Client: The target is a polyketide cyclase from Pseudomonadota, with this sequence: MRHLIRALFLLSLFTLAGLAQAADNPKKIVDAYMAAWNAHDAEKAASYMAKDVEYFDVTVGTPQKGHDAARDNVIKVFVNAVPDLKWKMNGTPIVSKDGIAFQWTFSGTNTGAWDAQTPATNKPLSFDGVSFVKVKGGKIVYQGDYYDALGLHKQLGW

The starting design is a 63-residue minibinder: SDAEEAEREHERLVAEVREAIANGDREAAEQALARLQEHAERTGRVVSPLMPYLLSLYRKRFG

Folding the sequences together gives this model.
């Protein structure tokens, strides 16, 4: 009886520790999400987002609500416009139980159209920014991207 | 559908902006840009990279 209770306690403790680490690691989720961006795979990147995600990007200018809107109106727009994009986290992020805030550099060349009406400029771009990302249940539920959009427009000749 | 009609109106307004700029008609270009923005707000359409681009064409044409 005492050996069975100790075995069940140890197994339970090991299982709880494993589940807690996997479910509540915003840095690990964001690293994988950014890797999907750097693989230029908009569908894979969007797969890290919850169905009810909200995505604010200063270039887009309005919050995109829902998984498909975040994918189509933010992720795909940038992946298509900058097919050689690199998105790199800079320095040490600020991490909480359910979120991460981090500085980054986004760079590449605008060789793709931004949409059907906004042609490629073929200009290089590189800009720094900050993102706030919130996670729940292993998924991104909020992303806010903040950077100098006027500076980006000037780089594009706009 | 409403979505298809909104898409056609968006495209028409973009074409109006481009034509007014090409014709050197500043007043028509400003009016078309204002209508494009208003339509986007009413319909929830994202115009953010397009609008800065069209404004750059306007500035190059008219100063």
């Amino acid at each position: 009886m005492r050996h069975l209770i100790r075995a069940l306690f140890l197994l339970s403790l090991f299982t709880l520790a494993g589940l807690a680490q996997a479910a509540d690691n915003p840095k690990k989720i964001v690293d994988a999400y950014m890797a999907a961006w750097n693989a230029h795979d908009a569908e894979k990147a969007a797969s890290y987002m919850a169905k009810d995600v909200e995505y604010f990007d200063v270039t887009v200018g309005t919050p995109q609500k829902g998984h498909d809107a975040a994918r189509d109106n933010v992720i795909k727009v940038f992946v298509n416009a900058v097919p050689d994009l690199k998105w790199k986290m800079n320095g040490t992020p600020i991490v909480s139980k359910d979120g991460i805030a981090f500085q980054w550099t986004f760079s590449g060349t605008n060789t793709g159209a931004w949409d059907a009406q906004t042609p490629a400029t073929n200009k290089p771009l590189s800009f720094d920014g900050v993102s706030f990302v919130k996670v729940k249940g292993g998924k991104i539920v909020y992303q806010g991207d903040y950077y100098d959009a006027l500076g980006l427009h000037k780089q594009l000749g706009w | 559908s409403d979505a298809e009609e909104a898409e056609r109106e968006h495209e028409r307004l973009v074409a109006e902006v481009r034509e007014a700029i090409a014709n050197g008609d500043r007043e028509a270009a400003e009016q078309a840009l204002a209508r494009l923005q208003e339509h986007a707000e009413r319909t929830g359409r994202v115009v953010s990279p397009l609008m800065p681009y069209l404004l750059s064409l306007y500035r190059k044409r008219f100063g």

Consultant: Every structure and binding change discussed here is a computed prediction, not a measurement.

Client: What does S48G in the binder do to the strength of the complex?

Consultant: It is predicted to strengthen it. Ser48, in a binder loop, hydrogen-bonds to the backbone of the target's Thr59 and Val60 and rests against Val60. Gly48 only grazes them, but the binder's neighbouring Pro49 now reaches Thr59. Glycine's flexibility may let the start of helix 3 settle better, outweighing the lost bonds. S48G enters the working design.

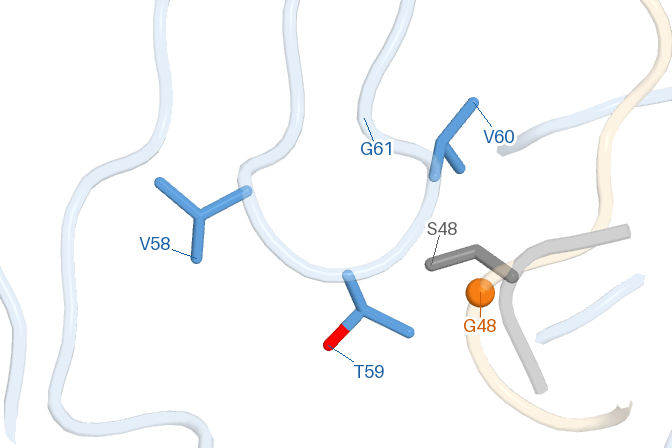
S48G beside target residues Thr59 and Val60, with the old side chain gray, the new one orange and the target's residues blue. The close-ups each come from a single predicted structure, whose polar contacts are dashed; only those that persist from model to model count as bonds in the text.

Client: Up, down or flat: how does adding R18K and Q31E affect binding?

Consultant: Up, in the prediction. In binder helix 1, Arg18 hydrogen-bonds to the backbone of the target's Gln117, whereas Lys18 hardly reaches that residue. Position 31, in helix 2, has no stable target contact as either glutamine or glutamate. The contacts don't explain the gain, and neither substitution can be credited alone. Both are carried forward.

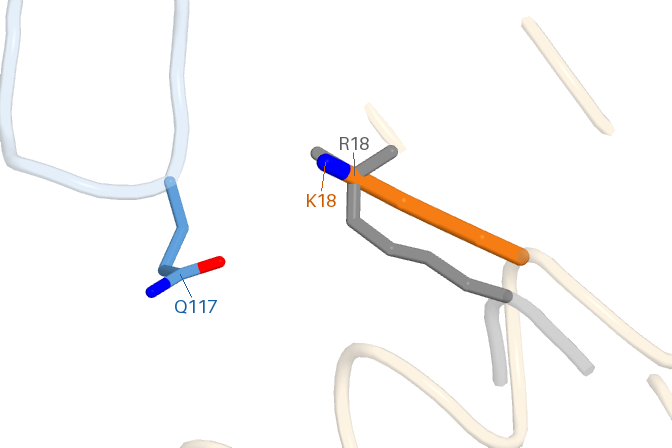
R18K shown with the target's Gln117.

Client: If we make P52F, do we lose affinity?

Consultant: Yes, predicted affinity falls. Pro52, in binder helix 3, sits against the target's His153 and Trp158. Phe52 keeps those partners, and the binder's Leu50 gains a backbone hydrogen bond to the target's Thr118. Proline's compact ring or its constraint on the backbone may suit this spot better. The working design keeps Pro52.

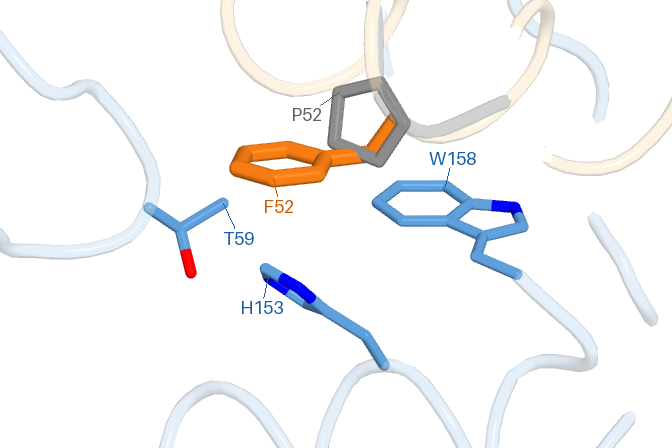
P52F beside the target's Thr59, His153 and Trp158.

Client: What does R59E do to the complex?

Consultant: It weakens the modelled complex. Arg59, further along binder helix 3, hydrogen-bonds to the backbone of the target's Trp158, while Glu59 finds no lasting contact. Glutamate is shorter and cannot donate that bond. Trp158 also ends the target chain, so a negative charge may be unwelcome near its terminal carboxylate. Arg59 stays.

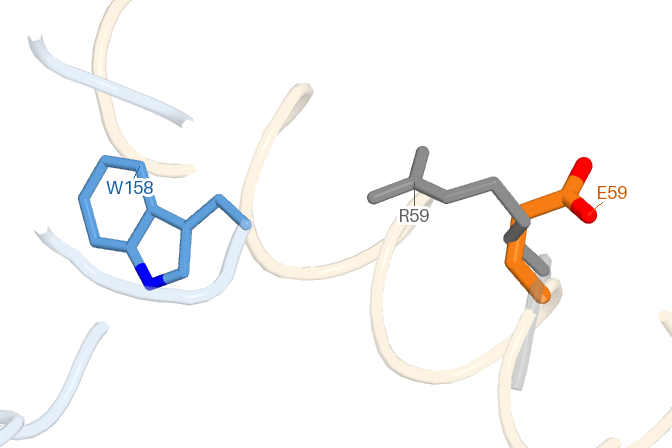
R59E shown with the target's Trp158.

Client: Does binding go up, down or stay flat with E11L and S56D together?

Consultant: Predicted binding goes far down. In binder helix 1, Leu11 leans on the target's Gln117, which Glu11 only brushes. In helix 3, Asp56 touches the target's Trp158 as Ser56 does, but the binder's Arg59 loses its hydrogen bond to that residue's backbone. The new carboxylate might divert the arginine, though this step cannot separate the two substitutions. Neither is kept.

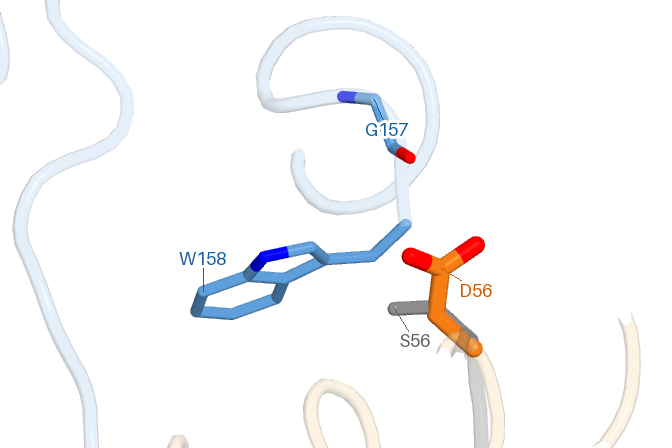
S56D next to the target's Gly157 and Trp158.

Client: Would V14H cost us affinity?

Consultant: Yes, a large loss is expected. Val14, in binder helix 1, lies against the target's Gln117, and so does His14, so the contacts alone give no explanation. A larger, more polar ring may fit poorly in a space that suits a small hydrophobic side chain. The working design retains Val14.

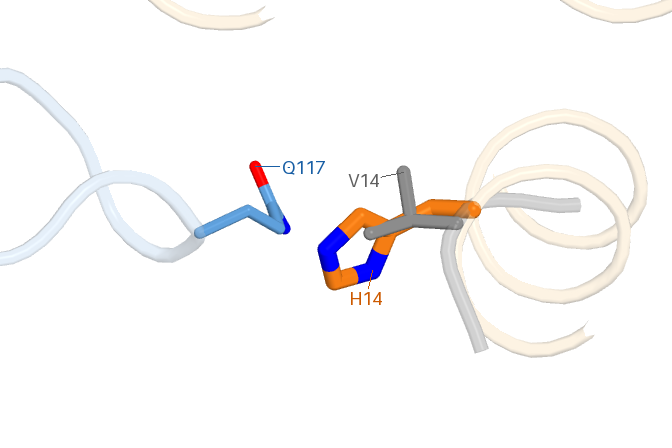
V14H beside the target's Gln117.

Client: How does Y53G change the strength of the complex?

Consultant: It weakens it greatly in the prediction. Tyr53, in binder helix 3, spans the target's Thr118, Pro119 and Trp158. With Gly53, the binder cannot be placed reliably on the target. Glycine removes a broad aromatic surface and also tends to destabilize helices, and either effect could contribute. Tyr53 stays.

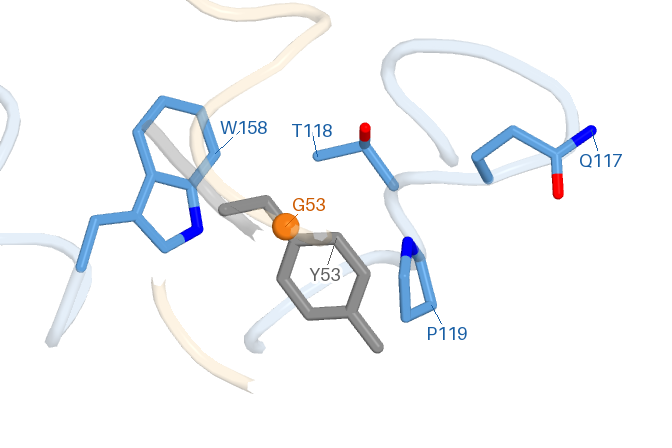
Y53G with the target's Thr118, Pro119 and Trp158.

Client: Up, down or flat for V14W?

Consultant: Sharply down, as modelled. Where the binder's Val14 rests on the target's Gln117, the tryptophan variant has no dependable bound arrangement from which to read contacts. Taken with the histidine result, this suggests there is little room for a ring at position 14. The substitution is dropped.

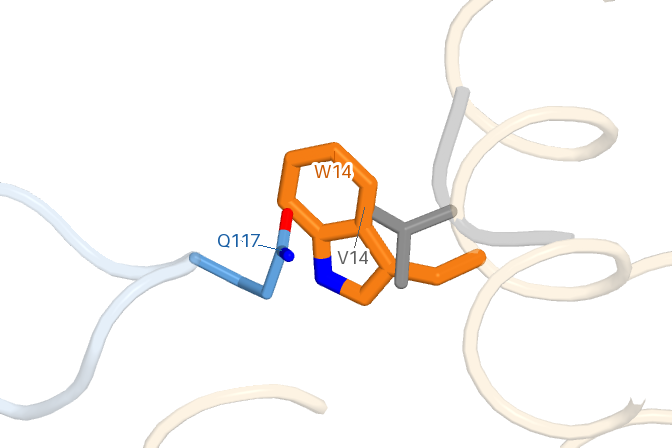
V14W shown with the target's Gln117.

Client: If we make V14Q and L50T, do we lose affinity?

Consultant: Yes, computed affinity falls steeply. The binder's Val14 and Leu50, the latter in helix 3, both press against the target's Gln117. Gln14 keeps that contact and hydrogen-bonds to the target's Asp115, while Thr50 trades it for hydrogen bonds to Asp115 and Thr118. Polar groups must shed water to form such bonds, which may make them a poor exchange for hydrophobic packing. Either substitution could be responsible, and neither is carried forward.

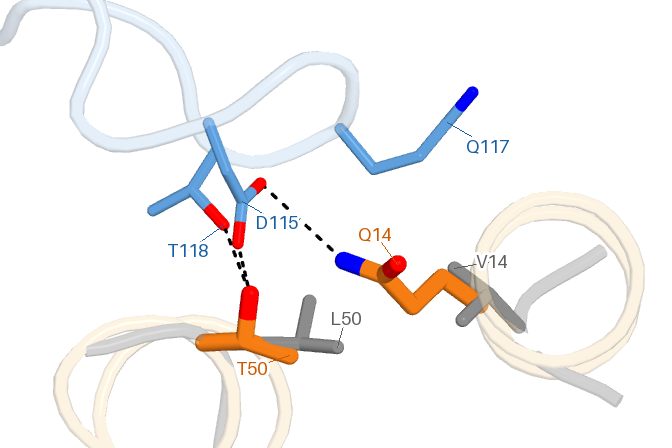
V14Q and L50T with the target's Asp115, Gln117 and Thr118.

Client: What do G48P and P52E together do to the complex?

Consultant: They are predicted to weaken it severely. The binder's Gly48 skims the target's Thr59 and Val60, and its Pro52 meets the target's His153 and Trp158, but the variant has no trustworthy placement. Proline could over-constrain the loop, or glutamate could bring charge to a spot that prefers a nonpolar ring. This step doesn't distinguish them, and the working design is unchanged.

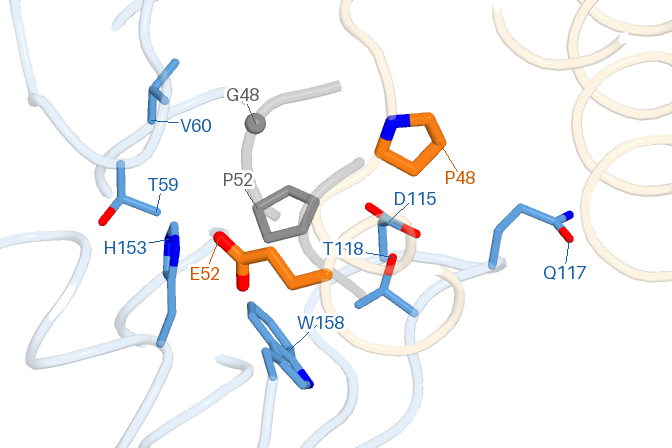
G48P and P52E laid onto the earlier design's pose, near the target's Thr59, Val60, His153 and Trp158.

Client: Is binding up, down or flat with P49F?

Consultant: Up, by the prediction. Pro49, at the start of binder helix 3, contacts the target's Thr59, Trp114 and Trp158. Phe49 keeps these and extends to Val77 and Phe78 in a target helix. The larger aromatic ring appears to fill a hydrophobic pocket that proline only partly occupies. P49F joins the working design.

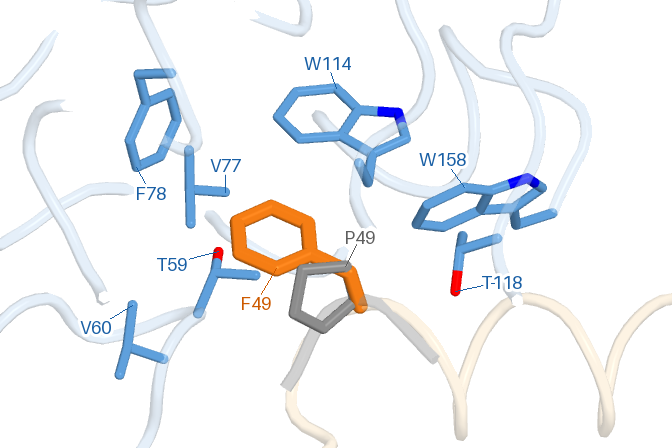
P49F among the target's Thr59, Val77, Phe78, Trp114 and Trp158.

Client: Do we give up affinity with L50H?

Consultant: Yes, a great deal of predicted affinity. Like Leu50, the binder's His50 lies against the target's Gln117, and it adds a hydrogen bond to Asp115 and a backbone one to Thr118. The binder's Phe49 also picks up the target's Val60. The added contacts don't account for a loss, but as in the step with Thr50, polar bonds may fail to replace leucine's nonpolar fit. Leu50 stays.

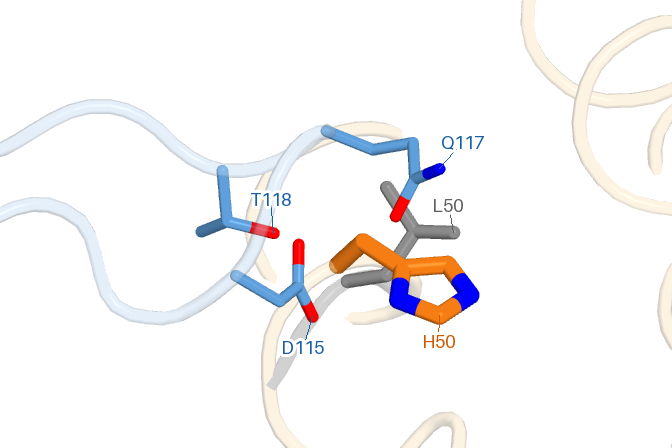
L50H beside the target's Asp115, Gln117 and Thr118.

Client: What happens to the strength of the complex with F49P and L50D?

Consultant: It drops heavily in the prediction, and the binder's position becomes uncertain. Restoring Pro49 removes the ring that reaches the target's Val77 and Phe78, while Asp50 replaces the leucine against the target's Gln117 with a charge that its Asp115 could repel. Earlier designs dock with Pro49, which casts suspicion on Asp50, although that substitution isn't tried alone. Both are discarded.

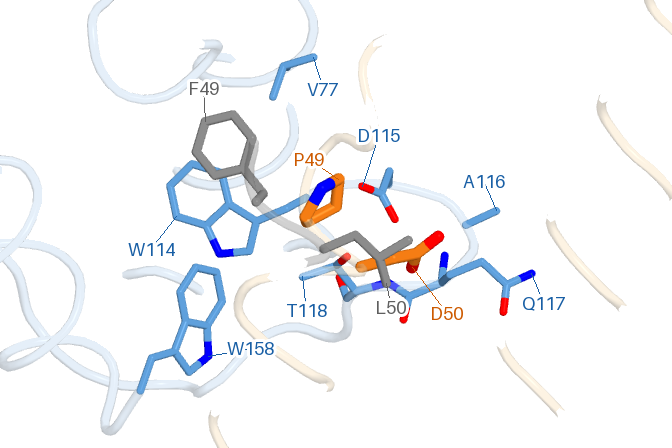
F49P and L50D laid onto the earlier design's pose, near the target's Val77, Trp114, Asp115 and Gln117.

Client: Up, down or flat: how does V14L affect binding?

Consultant: Down, as computed. The binder's Leu14 keeps valine's contact with the target's Gln117, and the binder's His10 gains a hydrogen bond to that same residue. The loss is milder than with histidine or tryptophan, suggesting that an aliphatic side chain is better tolerated but valine's smaller shape still fits best. Val14 remains.

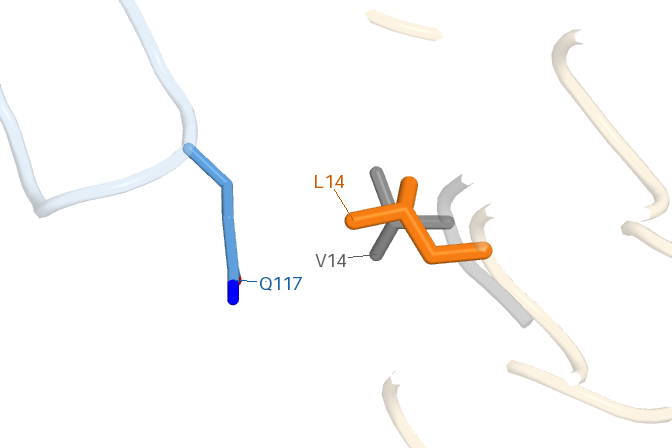
V14L next to the target's Gln117.

Client: If we make S56L, does affinity fall?

Consultant: Yes, it is expected to. Serine and leucine at binder position 56 both touch the target's Trp158, so the contacts leave the cause open. A small side chain may sit more easily by the end of the target chain, which would also be consistent with the step containing Asp56. The working design keeps Ser56.

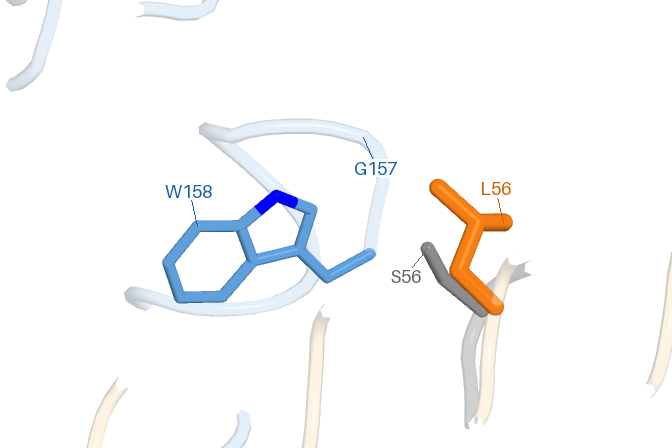
S56L with the target's Gly157 and Trp158.

Client: What does P52L do to the strength of the complex?

Consultant: It makes the modelled complex much weaker. The binder's Leu52 meets the target's His153 and Trp158 just as proline does, and the binder's His10 gains a hydrogen bond to the target's Gln117. Leucine fares badly despite being smaller than phenylalanine, so bulk alone is an unlikely cause. Proline's particular shape or rigidity probably matters, and it stays.

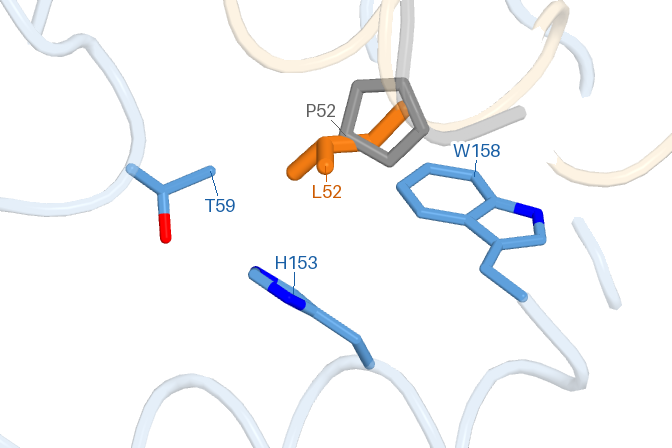
P52L beside the target's Thr59, His153 and Trp158.

Client: And K18L: up, down or flat?

Consultant: Flat, with predicted binding about the same. The binder's Lys18 only brushes the target's Gln117, and Leu18 has no consistent contact, while the binder's His10 gains a hydrogen bond to Gln117. Lysine seems to contribute little directly to the interface. With no clear gain, the working design keeps it.

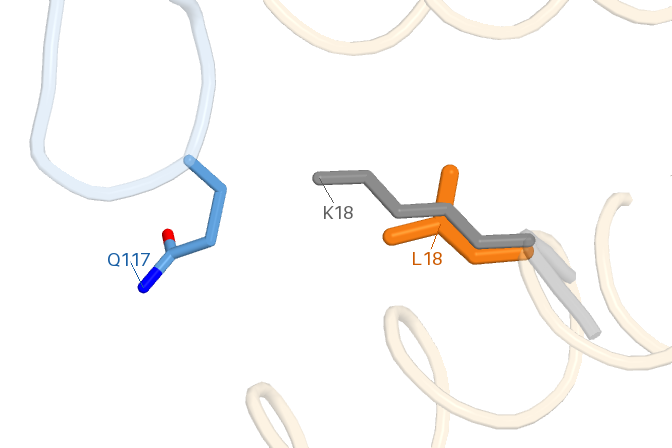
K18L shown with the target's Gln117.

Client: Which design comes out best overall?

Consultant: The one carrying R18K, Q31E, S48G and P49F. Its predicted binding is far better than the starting design's, and its interface is modelled with confidence. Its sequence is: SDAEEAEREHERLVAEVKEAIANGDREAAEEALARLQEHAERTGRVVGFLMPYLLSLYRKRFG

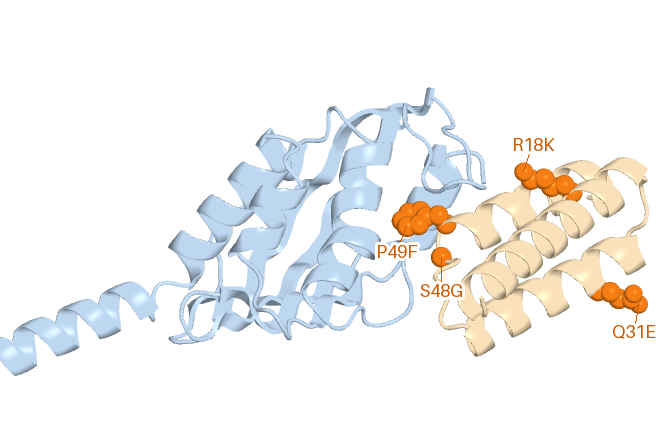
The whole final complex, with the target pale blue, the binder pale orange and the side chains that differ from the start as orange spheres.

Client: So what does this target want from a binder?

Consultant: The predictions favor a closely fitted, largely hydrophobic face on binder helix 3. Position 49 does best with an aromatic ring that reaches the target's Val77 and Phe78 as well as Trp114 and Trp158. The binder surrounds that Trp158 with a rigid Pro52, an aromatic Tyr53 and a small Ser56. Its long, positive Arg59 and Lys60 hydrogen-bond to the target backbone at Trp158 and Gly157 respectively, though Lys60 is never varied.

Against the target's Gln117, the predictions favor the binder's aliphatic Val14 and Leu50. In the binder loop they favor glycine over serine at 48, near the untested Val46, which rests on the target's Val60 and Asn73.

They argue against larger side chains at binder positions 14 and 56, polar ones at 50, a negative charge at 59, replacing Pro52 and stripping the ring from Tyr53. Extra hydrogen bonds are a poor guide here, since several variants gain them around the target's Asp115, Gln117 and Thr118 and still lose predicted affinity.